Student: The target is a DUF3127 domain-containing protein from Bacteroidales, possibly just one domain of it: MEIKGRIIHVLPLQEGVSKAGNPWKKQEYVLETEEQYPRKVCFNLFGDKVDQYPAAIGDDVTVSFDLESREFNGRWYTDVRAWKIEKSAPAAQAVPDMPPMPNDIPPFPPAPAAPDLAPSSTDDLPF

The starting antibody Fv, numbered sequentially along each chain, is: VH: QVQLQQPGSELVRPGASVKLSCKASGYNFTVRLFHWVKQRPGQGLEWIGNIDRIFLIINYNEKFKRKATLTVDTSSNTAYMELSSLTSEDSAVYFCTVFARLYWGQGTSVTVSS VL: DVVMTQTPLSLPVSLGDQASISCRSSQSLVDPLGDNNLHWYLQKPGQSPKLLIYKASNRLSGVPDRFSGSGSGTDFTLKISRVEAEDLGVYFCSQDLTLPYTFGGGTKLEIK

This is the structural model for those sequences.
Amino acid sequence: MEIKGRIIHVLPLQEGVSKAGNPWKKQEYVLETEEQYPRKVCFNLFGDKVDQYPAAIGDDVTVSFDLESREFNGRWYTDVRAWKIEKSAPAAQAVPDMPPMPNDIPPFPPAPAAPDLAPSSTDDLPF
Amino acid sequence: QVQLQQPGSELVRPGASVKLSCKASGYNFTVRLFHWVKQRPGQGLEWIGNIDRIFLIINYNEKFKRKATLTVDTSSNTAYMELSSLTSEDSAVYFCTVFARLYWGQGTSVTVSS
Amino acid sequence: DVVMTQTPLSLPVSLGDQASISCRSSQSLVDPLGDNNLHWYLQKPGQSPKLLIYKASNRLSGVPDRFSGSGSGTDFTLKISRVEAEDLGVYFCSQDLTLPYTFGGGTKLEIK
Repeated sequence: MEIKGRIIHVLPLQEGVSKAGNPWKKQEYVLETEEQYPRKVCFNLFGDKVDQYPAAIGDDVTVSFDLESREFNGRWYTDVRAWKIEKSAPAAQAVPDMPPMPNDIPPFPPAPAAPDLAPSSTDDLPF
Repeated sequence: QVQLQQPGSELVRPGASVKLSCKASGYNFTVRLFHWVKQRPGQGLEWIGNIDRIFLIINYNEKFKRKATLTVDTSSNTAYMELSSLTSEDSAVYFCTVFARLYWGQGTSVTVSS
Repeated sequence: DVVMTQTPLSLPVSLGDQASISCRSSQSLVDPLGDNNLHWYLQKPGQSPKLLIYKASNRLSGVPDRFSGSGSGTDFTLKISRVEAEDLGVYFCSQDLTLPYTFGGGTKLEIK
């Protein structure tokens, strides 16, 4: 899966120790899409990919990612796990001058915060 | 494997400042968070704060926010902690630690003596 | 701040004895994934702390199986089934769920 947008946030780095006793890290970014009604997507890089694909606020990027959901206490949390970030030249110039989003568009449900410190019990699989 | 190099000791006067260093060396240049931990003689451990080597995001323990200043030199993979307005309560061993507190320096013993 | 309370402060043992160290937190250390963000360190004299147990019960690679961690929420225990001379030193529990990260006051494991 791919998504295009601009990096608008860099969240604090998360770190931990895997089941095998190796350190790991996870870098979260928030991108804003280039659509008529821009959406915010929080995605992460895990392990060595954090260093392989550096990104900064203001970068225009195409993010390649996988989706995985996990259940905790009867709730499902979706992880947007990037495996590639490509930087691009700025795409479109102007967003059309459109009225504010009407109330009849369903609000995007709030994503609960869920720390993902390591893959489940399989610490031989970096993602 | 990462090794953290810290000076062994520092002798300083009350009211002065000291700048402690922690150099990450070895093969791995991917160190991100440097954490600092204080240990007074015969006492427990206190987390002072951390700094991200790349994005320079700093988290301080509020207890140390007016005592410690964290910086990093990204080109040399070296973290610094400056302790200001030193008193006898600042006499301690100061550790740096990385990779989720998995690897620790040997610590710098700071002695504040008039 | 999350207060970490260790008991006992000093634990005299004979070699070969079982040792048990308690750590209690002022708040639950369970994260949304169900993991307990409680870790155990050993500090030998003149050395830096070394991680032994992470997430309450997981031994770091190379830590002998005579070390075991247990507990959940606010109450945690480190057990050593047969104390050896190399196990002597000060044990600290720590939490890294909530800033500022905090440590227990330490438990000195020493020979009677």

Where does it sit?

Tutor: Mainly on the target's strands and loops from V10 to Q27, with the light chain also reaching F72. All structures and binding outcomes here are predicted by a model, not measured.

Student: What does light-chain D31->G/S61->I do?

Tutor: D31 only grazes target F72, and S61 target A20. The candidate scores far below the parent sequence, with no reliable pose. Such faint contacts don't explain the drop.

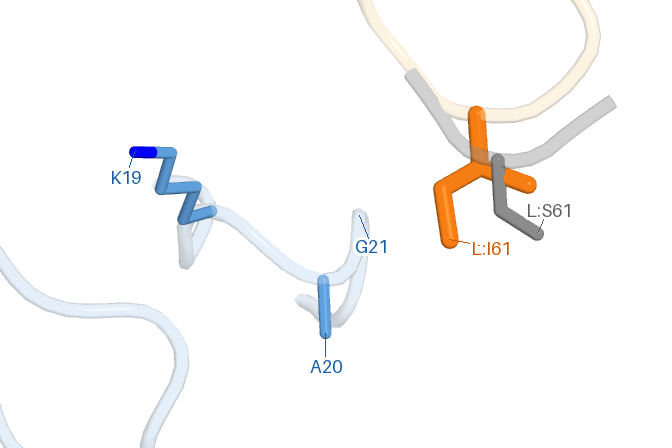
Light-chain S61->I near target K19, A20 and G21, with the old side chain gray, the new orange and the target blue. Here and below, any dashes link polar atoms that lie close in one sampled model; the text counts only contacts that most of the models share.

Student: And heavy-chain F55->R/F99->Y with light-chain L33->K?

Tutor: These rest against target V10, P23 and P115/D116, respectively. The changes are predicted to destabilize the complex greatly, leaving its pose uncertain. Adding charge at hydrophobic contacts may be costly.

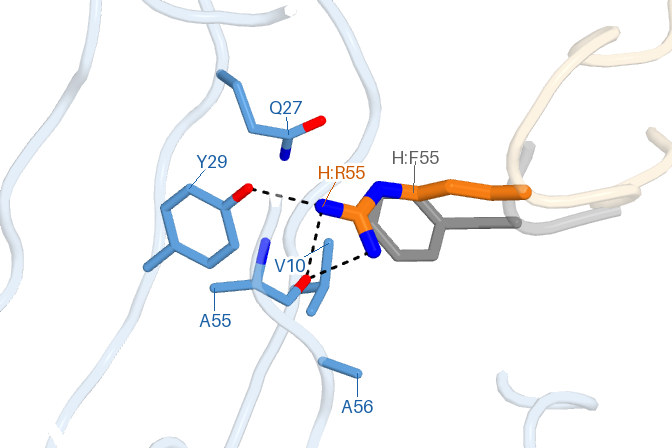
Heavy-chain F55->R near target V10, Q27 and Y29.

Student: Heavy-chain A100->K with light-chain S61->V?

Tutor: A100, in CDR-H3, lies against target E15 and G16, its backbone hydrogen-bonding to E15; S61 brushes A20. Affinity is expected to fall sharply, and no dependable pose emerges. Lysine could pair with E15 in principle, but may not fit.

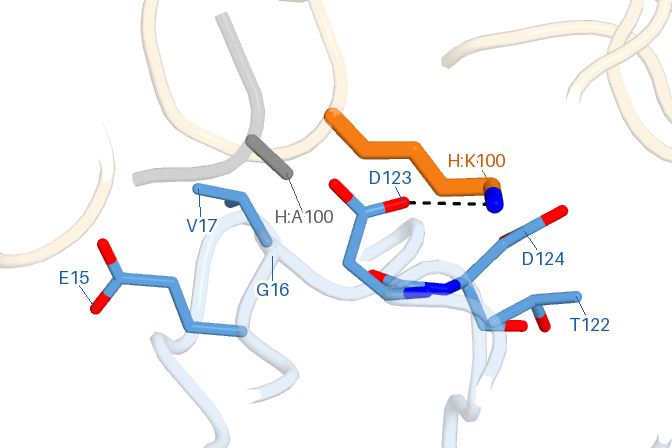
Heavy-chain A100->K near target E15, G16 and V17.

Student: Heavy-chain L102->W with light-chain D31->A/Y54->W?

Tutor: L102 touches target P23, and D31 skims F72. Framework Y54 covers V17 through K19, hydrogen-bonding to the S18 and K19 backbone. The set is predicted to be strongly deleterious, without a trustworthy pose. Two tryptophans may crowd the interface.

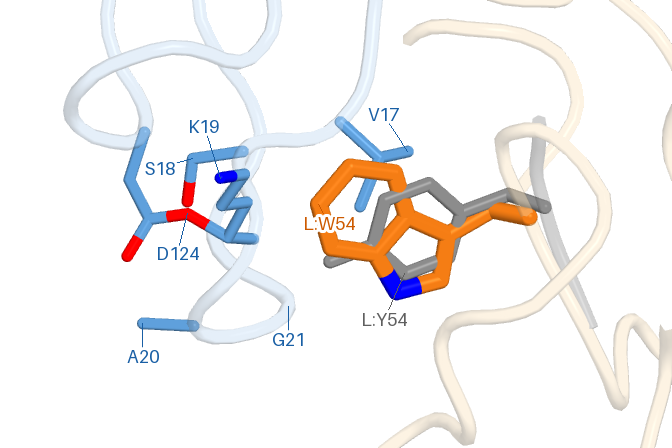
Light-chain Y54->W near target V17, S18 and K19.

Student: What about heavy-chain L33->F/L102->V with light-chain Y54->L?

Tutor: L33 meets target L13 and E15; L102 and Y54 contact P23 and V17 through K19 as before. This scores far below the parent sequence. With the pose unresolved, no single cause stands out.

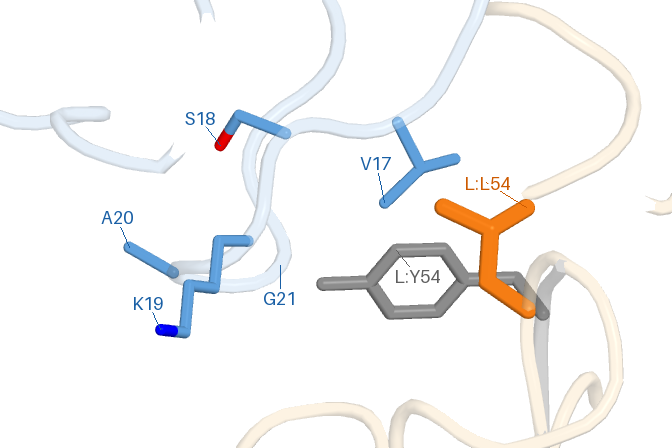
Light-chain Y54->L, laid onto the earlier pose, near target V17, S18 and K19.

Student: Heavy-chain F55->Y with light-chain L33->E/L97->F?

Tutor: F55, in CDR-H2, touches target V10; L33, in CDR-L1, touches P115 and D116; L97 has no lasting contact. The candidate is expected to enhance affinity greatly and becomes the parent sequence. In a shifted pose, Y55 keeps V10, adds Y29 and P99, and hydrogen-bonds to Y29 and the A55 backbone. E33 forms a salt bridge with target R70, and F97 meets P115. The new polar pairings plausibly help, though the three changes share the credit.

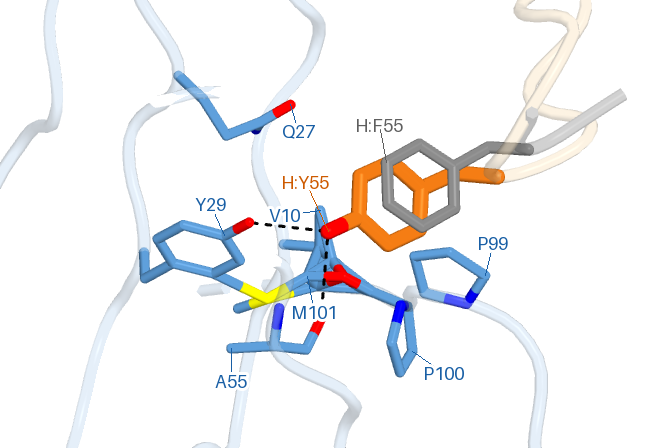
Heavy-chain F55->Y near target V10, Y29 and A55.

Student: From there, heavy-chain Y55->H with light-chain L99->V?

Tutor: Y55 has those contacts around target Y29, while L99 has no steady partner. The pair scores below the parent sequence. The pose moves, and H55 keeps V10, Y29 and the A55 bond but hydrogen-bonds to Q27 instead of Y29. The smaller ring may fill the site less well.

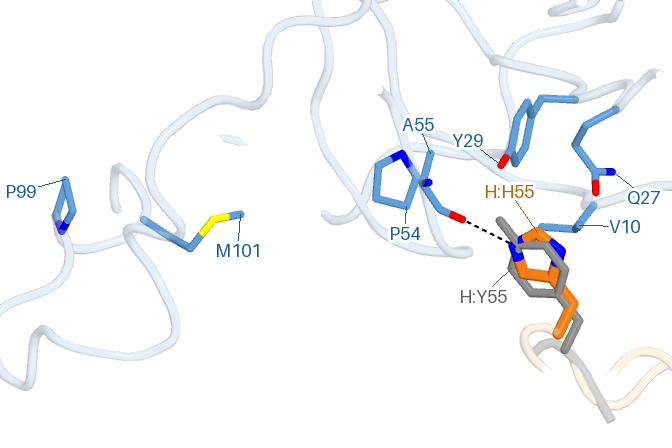
Heavy-chain Y55->H near target V10, Q27 and Y29.

Student: Heavy-chain Y55->P/F99->Y?

Tutor: Y55 bonds to target Y29 and A55, and F99 leans on P23. Substantial destabilization is predicted, with no credible pose. Proline cannot supply tyrosine's hydrogen bonds and may distort the loop, though Y99 could also contribute.

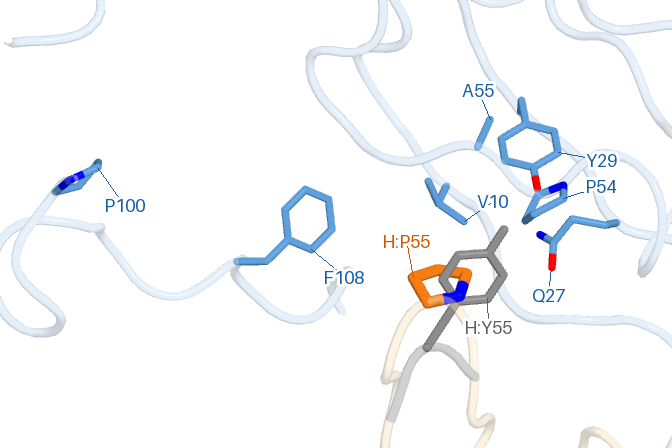
Heavy-chain Y55->P near target V10, Y29 and A55.

Student: Light-chain P32->L/Y54->V?

Tutor: P32 now touches target P112, while Y54 contacts G16 and V17 and hydrogen-bonds to the V17 backbone. These changes are predicted to be beneficial and are carried forward. The pose adjusts: L32 nestles against target F72 and Y77, and V54 retains V17. Light-chain D35 gains a salt bridge to K19, while heavy-chain Y55 reaches Q27 and I57 reaches P12. Leucine on that aromatic patch, with the added contacts, may outweigh the lost hydrogen bond.

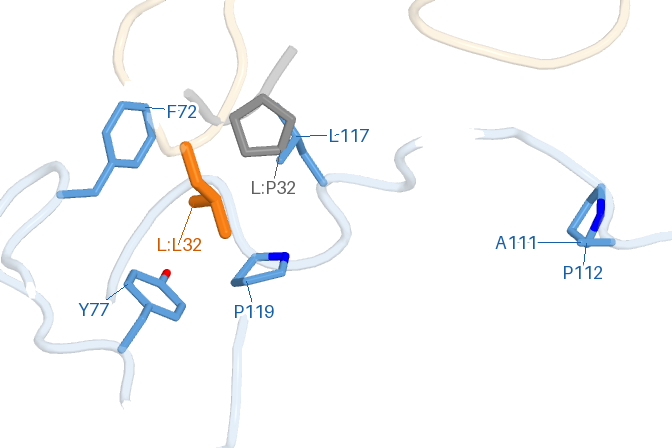
Light-chain P32->L near target F72 and Y77.

Student: Heavy-chain F99->W/A100->E with light-chain D35->G?

Tutor: F99 sits on target P23, A100 on E15 and G16, and D35 pairs with K19. Expected affinity drops steeply. W99 keeps P23, but heavy-chain L102 loses it as the pose shifts. E100 puts negative charge beside E15 and G35 forfeits the salt bridge, both likely penalties.

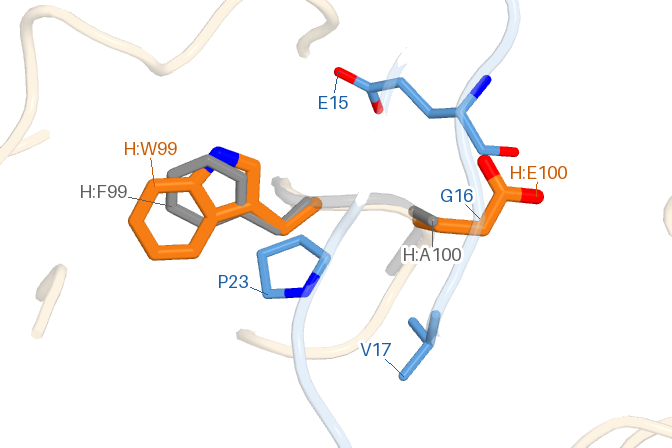
Heavy-chain F99->W/A100->E near target E15, G16 and P23.

Student: Light-chain L32->G/Y101->F?

Tutor: L32 engages target F72 and Y77; Y101 makes no persistent contact. This scores well below the parent sequence. G32 hardly reaches F72, and the altered pose loses packing at target P12, Q27 and R70. Leucine's bulk may help seat the whole Fv.

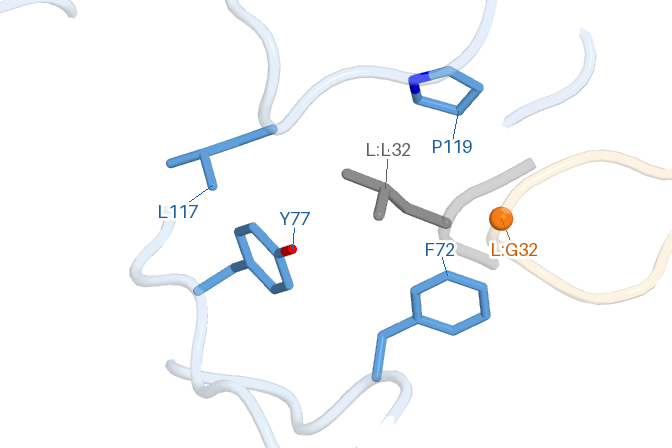
Light-chain L32->G near target F72 and Y77.

Student: Heavy-chain R32->G with light-chain E33->Y?

Tutor: R32 lies along target L13 and hydrogen-bonds to Q27; E33 pairs with R70. The prediction is strongly deleterious. G32 merely brushes L13, and Y33 touches R70 without a salt bridge. The pose shifts, giving heavy-chain V31 contacts with L13, K25 and V50, while others lapse, including light-chain L32 with Y77. The gains apparently cannot replace the lost polar pairings.

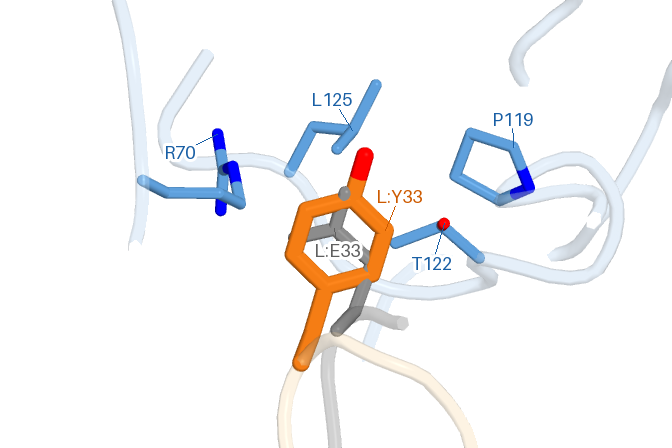
Light-chain E33->Y near target R70.

Student: Heavy-chain Y55->D with light-chain V54->L/L99->F?

Tutor: Y55 spans target V10, Q27, Y29 and A55, V54 touches V17, and L99 has no regular contact. The complex is predicted to be much less stable. L54 keeps V17 and F99 finds no partner, but D55 only skims Q27. In the new pose, heavy-chain R32 trades Q27 for a salt bridge to D51. Aspartate is probably too short and polar to replace the ring.

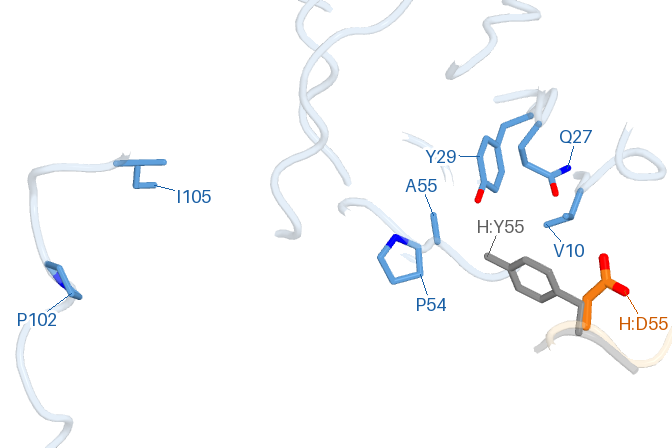
Heavy-chain Y55->D near target V10, Q27 and Y29.

Student: Light-chain L32->F/D35->F?

Tutor: L32 contacts target F72 and Y77, and D35 pairs with K19. The candidate scores far below the parent sequence. In a displaced pose, F32 keeps only F72 and F35 just grazes R70. Losing Y77 and the salt bridge likely outweighs new packing at target V17 and D51.

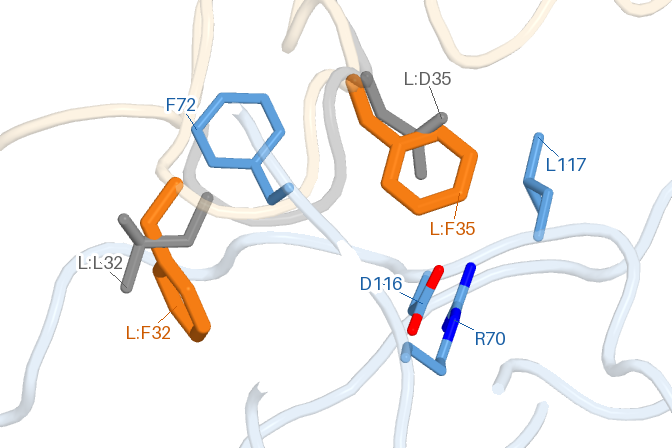
Light-chain L32->F/D35->F near target R70 and F72, with the old binder laid onto the new pose.

Student: Heavy-chain A100->M with light-chain L60->G?

Tutor: A100 adjoins target E15 and G16; L60 lightly touches V17 and G21. This is expected to reduce affinity markedly. The pose shifts, yet M100 preserves alanine's contacts and G60 loses only faint ones, so the contacts leave the drop unexplained.

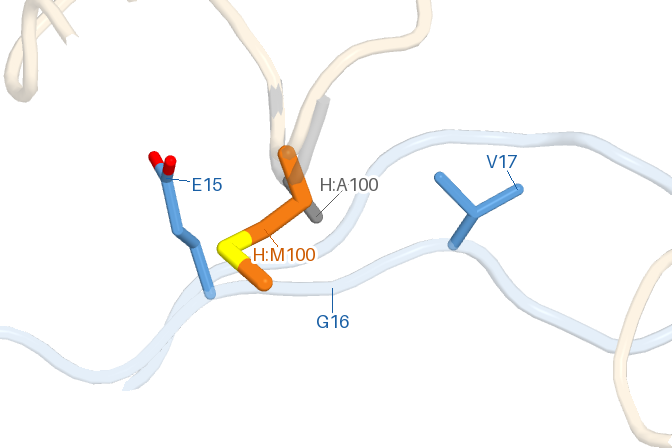
Heavy-chain A100->M near target E15, G16 and V17.

Student: Heavy-chain T30->K/I57->V/A100->R?

Tutor: T30 and A100 make backbone hydrogen bonds to target K25 and E15, respectively, and I57 covers V10 and P12. The set is predicted to be highly deleterious, with no settled pose. Every larger residue tried at 100 accompanies a large drop, suggesting limited room, though none is changed alone.

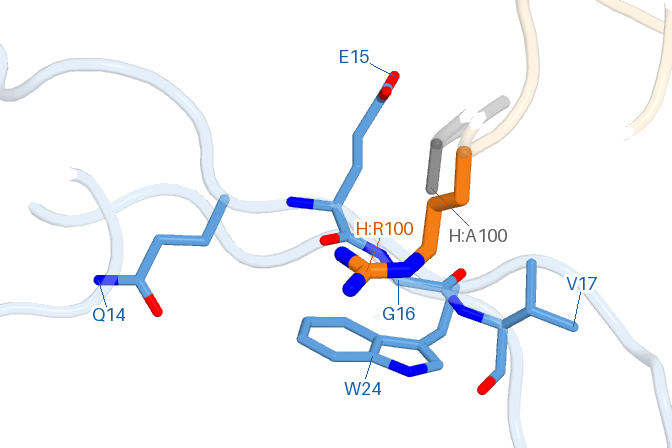
Heavy-chain A100->R, laid onto the earlier pose, near target E15, G16 and V17.

Student: Heavy-chain Y55->M with light-chain L99->W?

Tutor: Y55 packs and hydrogen-bonds around target Y29; L99 lacks a steady contact. The result scores below the parent sequence. The pose moves, W99 gains nothing, and M55 retains only V10. Hydrophobic packing alone seems a poor substitute for tyrosine.

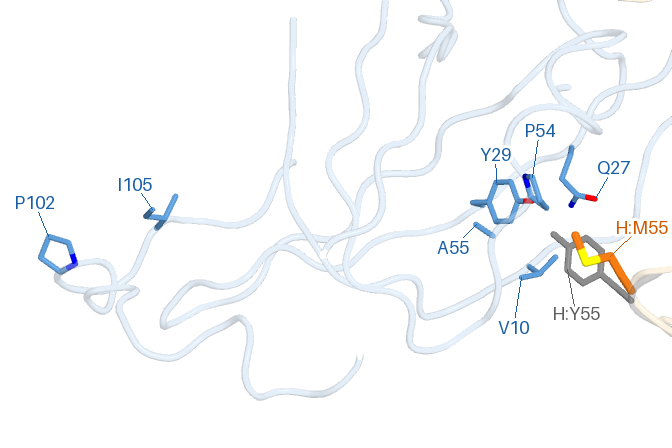
Heavy-chain Y55->M near target V10, Q27 and Y29.

Student: Which sequence comes out best overall?

Tutor: The one carrying heavy-chain F55->Y and light-chain P32->L/L33->E/Y54->V/L97->F. It scores far above the start, with a confidently predicted interface: VH: QVQLQQPGSELVRPGASVKLSCKASGYNFTVRLFHWVKQRPGQGLEWIGNIDRIYLIINYNEKFKRKATLTVDTSSNTAYMELSSLTSEDSAVYFCTVFARLYWGQGTSVTVSS VL: DVVMTQTPLSLPVSLGDQASISCRSSQSLVDLEGDNNLHWYLQKPGQSPKLLIVKASNRLSGVPDRFSGSGSGTDFTLKISRVEAEDLGVYFCSQDFTLPYTFGGGTKLEIK

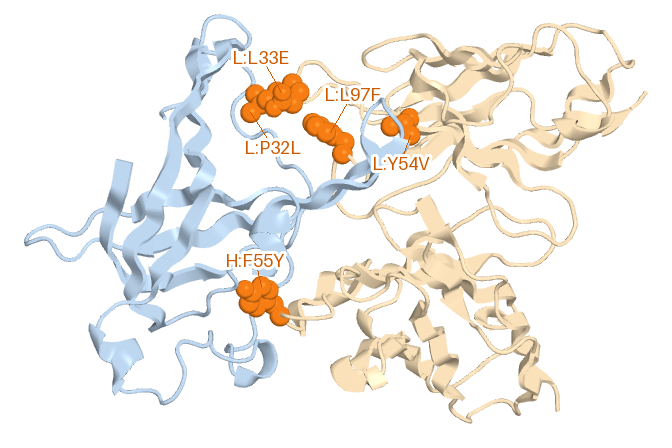
The final complex, with the target pale blue, the binder pale orange and side chains differing from the start as orange spheres.

Student: So what does this target want?

Tutor: On the heavy chain, the predictions favor tyrosine at 55, packing on target V10 and hydrogen-bonding to Y29 and A55, and small alanine at 100 beside E15 and G16. They retain R32 against L13 and Q27, and hydrophobic L33, I57, F99 and L102 over L13, V10/P12 and P23.

On the light chain, they favor leucine at 32 for target F72 and Y77, acidic residues at 33 and 35 for R70 and K19, and valine at 54 against V17.

They disfavor replacing heavy-chain Y55, enlarging heavy-chain A100 or making it acidic, removing the salt bridges, and stripping either chain's position 32 to glycine. Because the changes always come in groups, each single-position preference remains an inference.